Interviewer: The target is an MPK-4-like dual specificity protein phosphatase from Acalyptratae flies: MAQKHQARSGKPQDSGSLAREDFDGGPVSIDEIETGLFLGNLTAATHMETLKSFKITHILTLDSVPLPKHILEAGFLTTKYIQIADMPREDILQHLEGCVNFISSALDQNGIVLVHW

The starting minibinder is: NYYEEFREAAERYQERIKEIDEDGDEEEILEALEDFYDSAKEIVDENKDNPEARKILIPLLVMIGGDVELEKGGSPEDYRKRLVRRYR

This is the structural model for those sequences.
């Protein structure tokens, strides 16, 4: 069974997931697409030094589980979690406006946004 | 505007997915995802000189492309990095 977190369950080919250190997601991957907008993986979103180094102020998480508490409780971050369980059949329309509003609001405040899934 | 165009593409995709049987023809699901990706890519390309639009649309396009790749049995992370290079 493949999940978005399968990559966490040991070093698989894909796709998100488990026991080890909660974050066996492999190396940090984070890239700036436009000024202030980054795309990255779960490892980047859970690595505090990376978040601080890139001055991330906002994280949008599209994932089957939310970010861990030490990230969610960080005072310099604003976060949004959107639970996506079965992407092909997921009702993405219900979440689309929320995603767009979160990103737009962050950028209007001159925030620096990391989006990951 | 670009948001409305993207939302319409997403609506067409969602309606198509709802029509696919629950025991699901995987080829039909992949075709629907690929058509959604193609529509989203066209919208991104039409707005390539608008940084505000790119900041909204590119994350969405990369998410869809990752799902296409996953449905094909590939690596969404490797695909994400290829798309990042294309649109950066």

How does it sit?

Designer: The structures and outcomes here are all computed, so they are plausible but untested by experiment. The binder's third helix lies across a hydrophobic surface that includes target Leu37, Leu39, Ile103, Val115 and Trp117. Its first helix meets target Leu93 and Leu96, its second touches target Pro88, and its fourth reaches target Ser29 and Asp31.

Interviewer: If the binder acquires Lys81 to Gln, which way does binding move?

Designer: Probably nowhere. This fourth-helix lysine only grazes target Ser29 and Asp31. Glutamine hydrogen-bonds to Ser29, but that seems to add little, so the start remains the current lead.

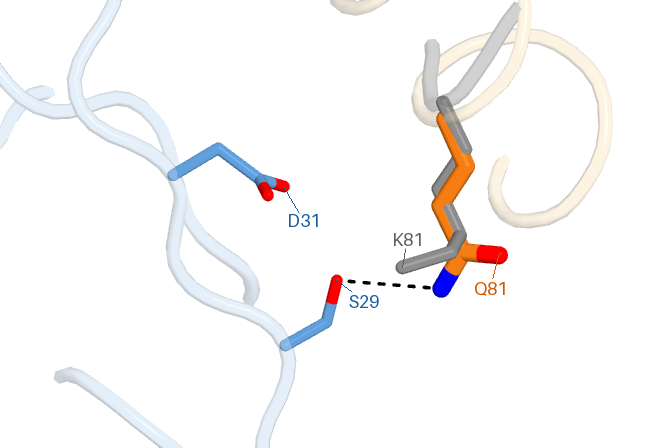
Lys81 to Gln near target Ser29 and Asp31, with the old side chain gray, the new one orange and target residues blue. Only one of the repeated predictions is pictured each time, with dashes for its possible hydrogen bonds; some don't hold up in repeat predictions, and the text doesn't count them.

Interviewer: Would Lys55 to Met be an upgrade?

Designer: No, a predicted downgrade. On the third helix, methionine keeps lysine's packing against target Glu34, Leu37 and Leu107 and adds Thr35. The contacts don't explain the loss, though a positive charge may be useful beside Glu34.

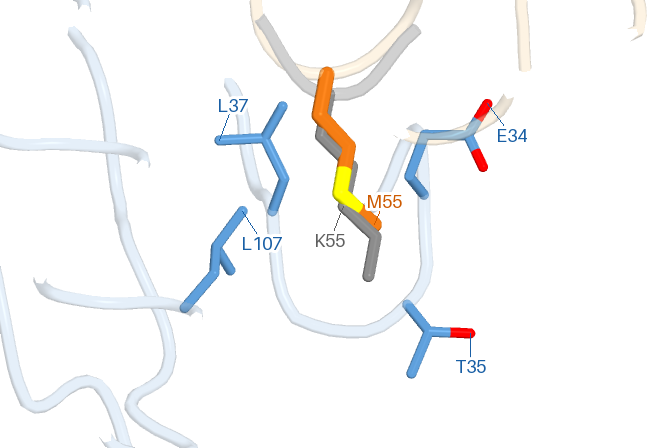
Lys55 to Met beside target Glu34, Thr35, Leu37 and Leu107.

Interviewer: Does Leu33 to Tyr gain or lose affinity?

Designer: It is predicted to gain, and becomes the current lead. The second-helix leucine hardly reaches target Pro88, whereas tyrosine packs against both Met87 and Pro88. The larger ring probably fills space left open. Binder Tyr13 also picks up target Ile92, although binder Gln14 loses its hydrogen bond to target Asp91.

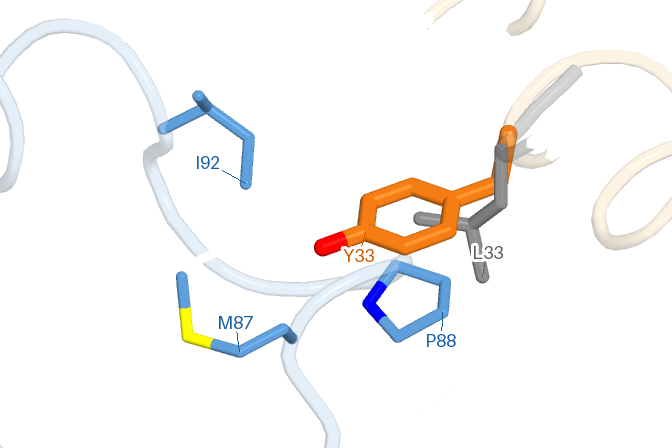
Leu33 to Tyr by target Met87, Pro88 and Ile92, with the old binder overlaid on the new pose.

Interviewer: Where does Phe36 to Arg take binding from there?

Designer: It most likely stays flat. This second-helix position trades target Ile92 for Leu93. Binder Met63 picks up Ile92 while binder Tyr13 loses it and Pro88, so the changes may cancel.

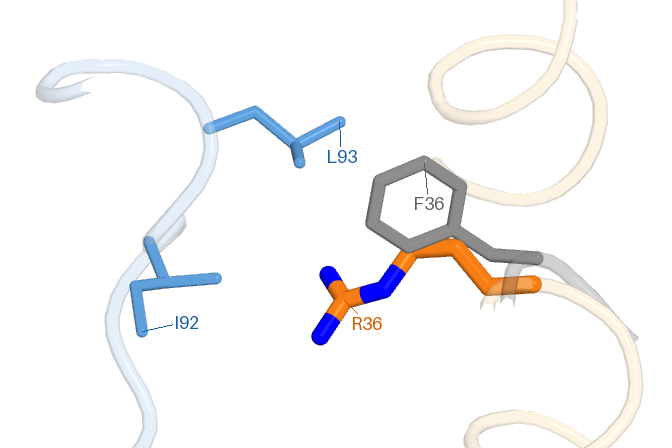
Phe36 to Arg near target Ile92 and Leu93.

Interviewer: Suppose we swap in Leu30 to Asp. Is that an improvement?

Designer: More of a wash, the prediction says. Leucine on the second helix just brushes target Pro88, and aspartate forms a salt bridge with target Arg89. Water may compete too well for those charges.

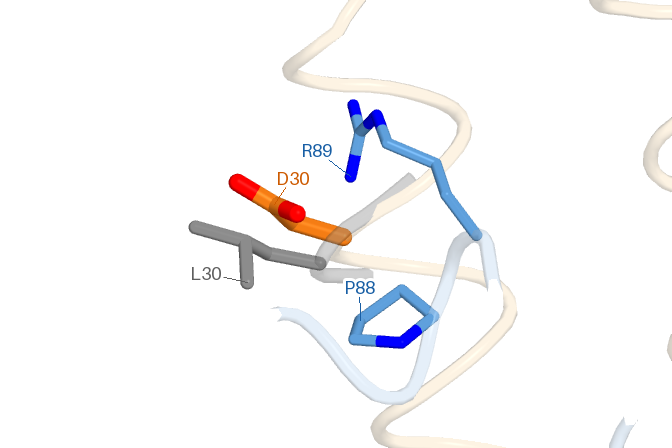
Leu30 to Asp near target Pro88 and Arg89.

Interviewer: Does its neighbour, Ile29 to Met, raise or lower affinity?

Designer: Neither, as modelled. Isoleucine skims target Pro88 and Arg89, while the longer methionine rests against Arg89, apparently to little effect.

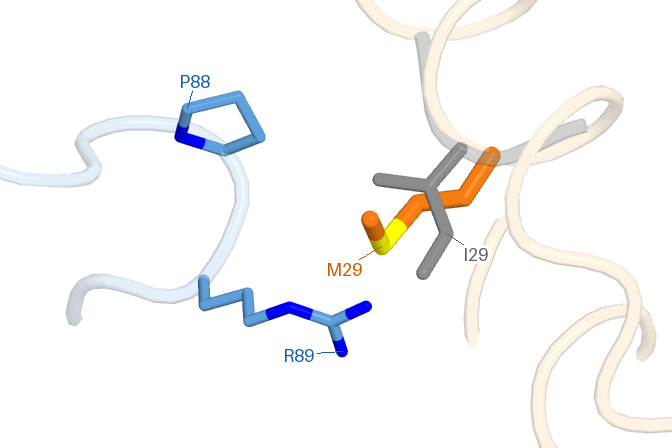
Ile29 to Met near target Pro88 and Arg89.

Interviewer: Which direction does Ile17 to Val send binding?

Designer: Probably neither way. The first-helix isoleucine scarcely meets target Pro88, and the shorter valine has no lasting contact. There seems to be little to lose.

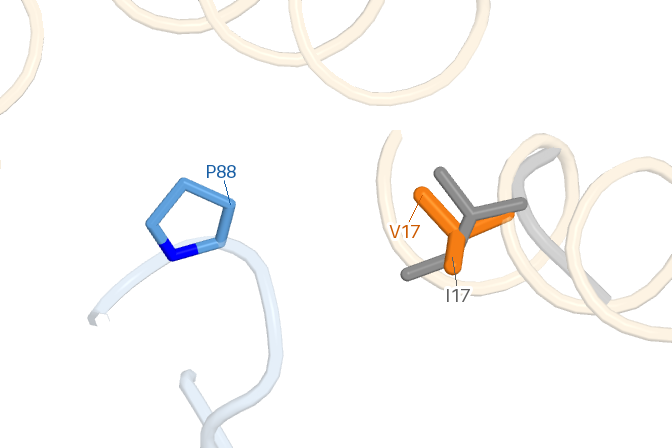
Ile17 to Val near target Pro88.

Interviewer: Would Arg54 to Met be a step up?

Designer: Yes, a predicted upgrade, and it joins Tyr33 in the current lead. The third-helix arginine makes a salt bridge with target Glu34 and a hydrogen bond to the backbone of target Ile33. Methionine simply packs against Glu34. Meanwhile binder Ile58 gains target Leu39, and binder Leu70 and Pro76 gain target Trp117. Releasing those polar links may let the hydrophobic face settle better.

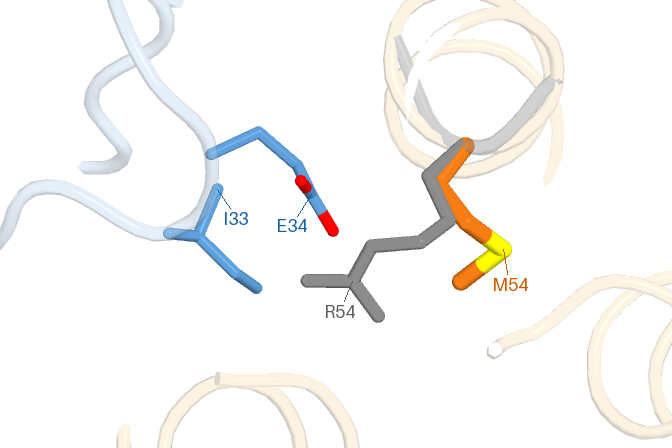
Arg54 to Met beside target Ile33 and Glu34.

Interviewer: Does Pro59 to Phe gain or lose affinity against that lead?

Designer: It loses heavily in the prediction. The third-helix proline nestles against target Leu37, Ile103 and Val115. Phenylalanine gives up Leu37 and reaches target Leu62 and Cys99, while binder Tyr33 loses target Met87 and Pro88. The bulky ring may disturb how the whole binder sits.

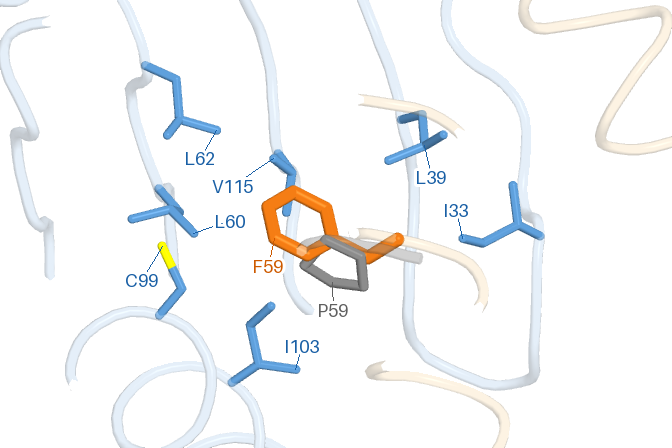
Pro59 to Phe among target residues including Leu62, Cys99, Ile103 and Val115.

Interviewer: Which way does binding go with Pro59 to Val?

Designer: Sharply downward, most likely. The pose shifts, and valine meets target Leu96 and Cys99 instead of proline's partners. Binder Tyr3 and Phe6 lose their respective contacts with target Val100 and Leu96. Valine is small, so proline's shape or backbone constraint probably matters as well as size.

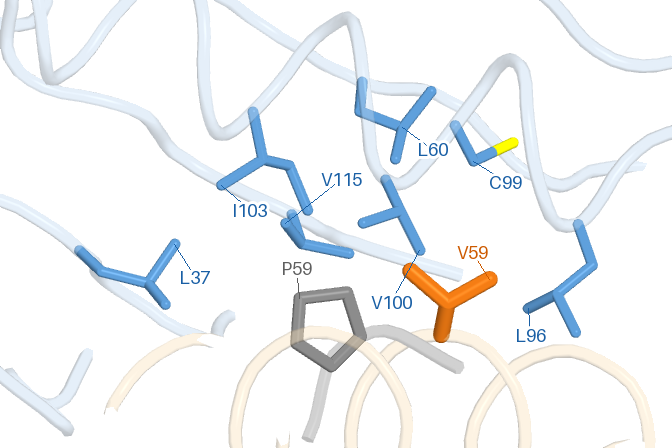
Pro59 to Val among target residues including Leu37, Leu96, Cys99 and Ile103.

Interviewer: Is Met63 to Leu an upgrade?

Designer: No, a predicted tie. Both side chains reach from the third helix to target Leu62, Ile82, His95 and Leu96, with leucine exchanging Cys99 for Met87. This pocket seems to accept either hydrophobic shape.

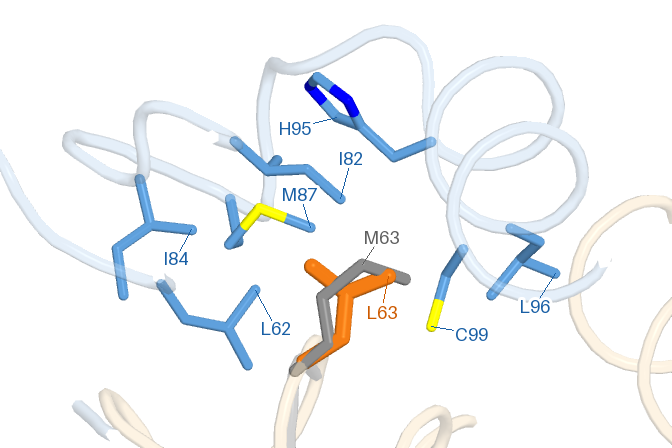
Met63 to Leu among target residues including Leu62, Ile82, Met87, His95, Leu96 and Cys99.

Interviewer: Does Arg88 to Lys strengthen or weaken affinity?

Designer: Neither is expected. At the binder's tail, lysine preserves arginine's hydrogen bond to the backbone of target Glu32 and adds some packing there. Either donor appears to serve.

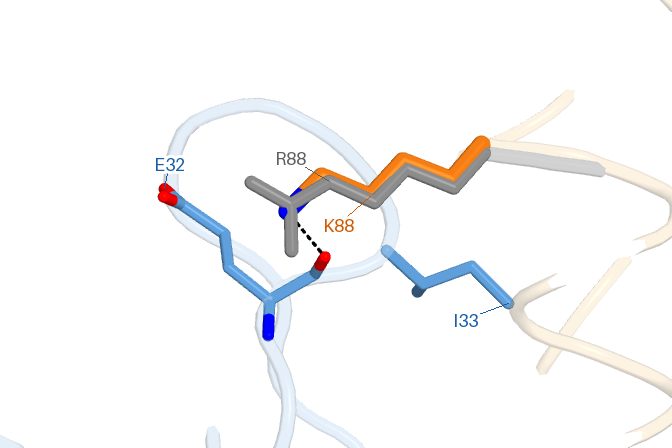
Arg88 to Lys near target Glu32 and Ile33.

Interviewer: How does binding move with Gln14 to Ile?

Designer: It probably holds level. Both residues lean from the first helix onto target Leu93, so the more hydrophobic side chain finds no new partner.

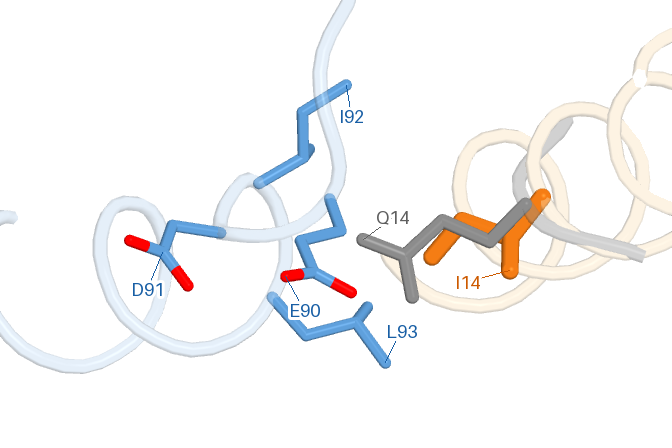
Gln14 to Ile near target Glu90, Asp91, Ile92 and Leu93.

Interviewer: Would Pro59 to Leu improve on the current lead?

Designer: No, it is a large predicted downgrade. Proline's fit against target Leu37, Ile103 and Val115 gives way to a design with no reliable pose, so there are no new contacts to interpret. Hydrophobicity alone is apparently not enough here.

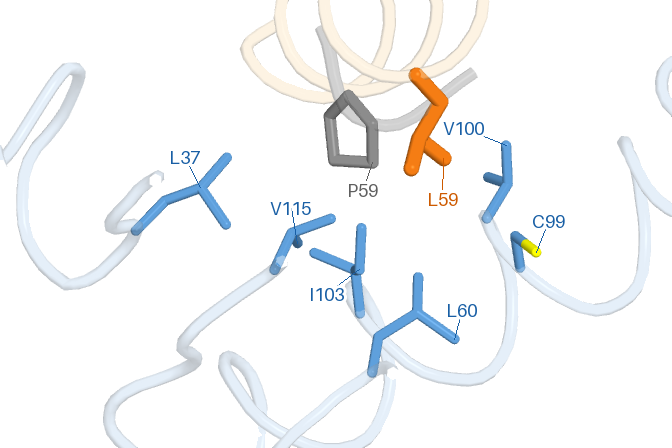
Pro59 to Leu among target residues including Leu37, Ile103 and Val115.

Interviewer: Is affinity gained or lost with Met54 to Tyr?

Designer: Lost, by a wide predicted margin. Methionine lies against target Glu34, but tyrosine only grazes Glu34 and Leu37. Binder Lys55, Glu77 and Arg80 also lose hydrogen bonds to the target. A stiff ring probably cannot settle where the flexible methionine does.

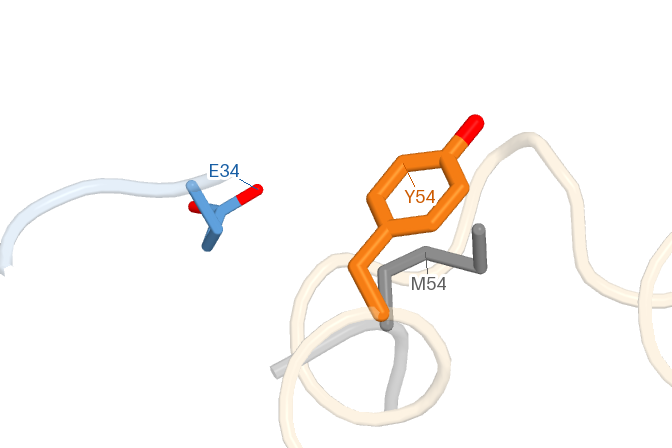
Met54 to Tyr beside target Glu34.

Interviewer: If the current lead takes Arg80 to Lys, where does binding go?

Designer: Most likely nowhere. The fourth-helix arginine packs against target Gly40 and Asn41 and hydrogen-bonds to the Trp117 backbone. Lysine instead hydrogen-bonds to target Ser29, forms a salt bridge with Asp31, and packs against Leu39, Gly40 and Trp117. The two arrangements seem comparable.

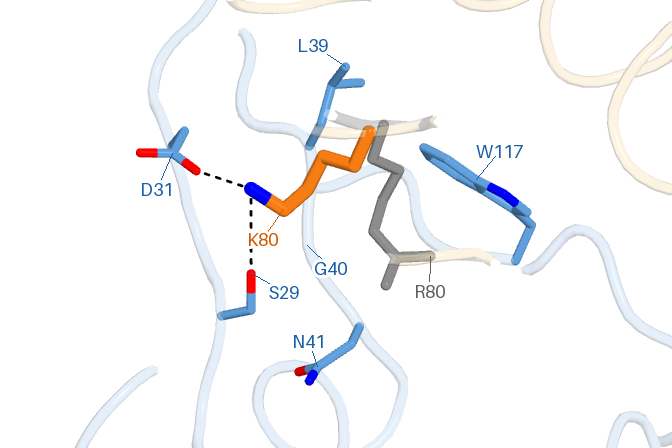
Arg80 to Lys among target Ser29, Asp31, Leu39, Gly40, Asn41 and Trp117.

Interviewer: Would swapping in Leu70 to Phe be an upgrade?

Designer: No, it is computed to be about even. Both residues pack from the third helix onto target Trp117, and the aromatic ring brings no evident advantage.

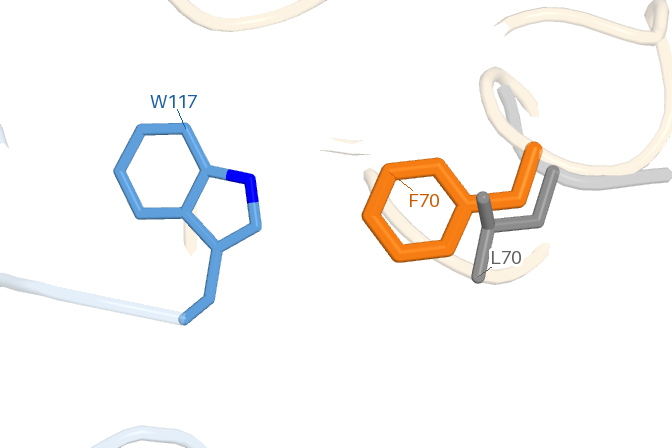
Leu70 to Phe beside target Trp117.

Interviewer: Which design comes out best overall?

Designer: The one carrying just two mutations, Leu33 to Tyr and Arg54 to Met. It is predicted to bind far better than the start, with a confidently modelled interface.

Its sequence is: NYYEEFREAAERYQERIKEIDEDGDEEEILEAYEDFYDSAKEIVDENKDNPEAMKILIPLLVMIGGDVELEKGGSPEDYRKRLVRRYR

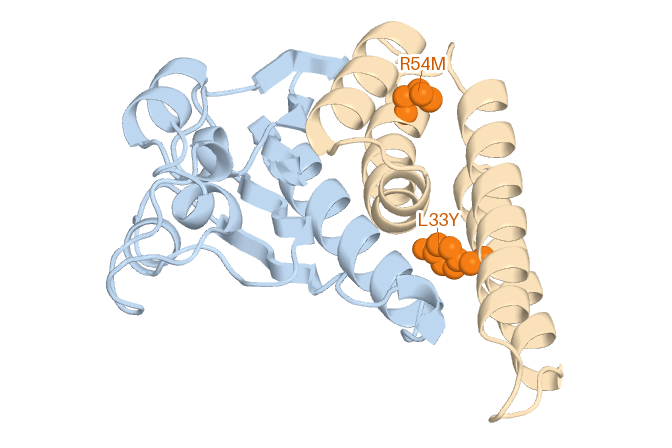
The final complex, with the target pale blue, the binder pale orange and the side chains that differ from the start as orange spheres.

Interviewer: What does this target want from a binder?

Designer: The predictions favor a closely fitted hydrophobic third helix. They keep binder Pro59 against target Leu37, Ile103 and Val115, with methionine or leucine at binder position 63 and leucine or phenylalanine at 70, on target Trp117. Beside target Glu34, they prefer a flexible, uncharged methionine at binder position 54 but lysine at 55. On the second helix, they favor tyrosine at 33 to cover target Met87 and Pro88. Binder Tyr3, Phe6 and Tyr13 also contact the target, though their importance is untested.

Either arginine or lysine suits binder positions 80 and 88, and added contacts with target Ser29 or Arg89 bring no clear predicted gain. The changes to avoid are phenylalanine, valine or leucine at binder position 59, tyrosine at 54 and methionine at 55.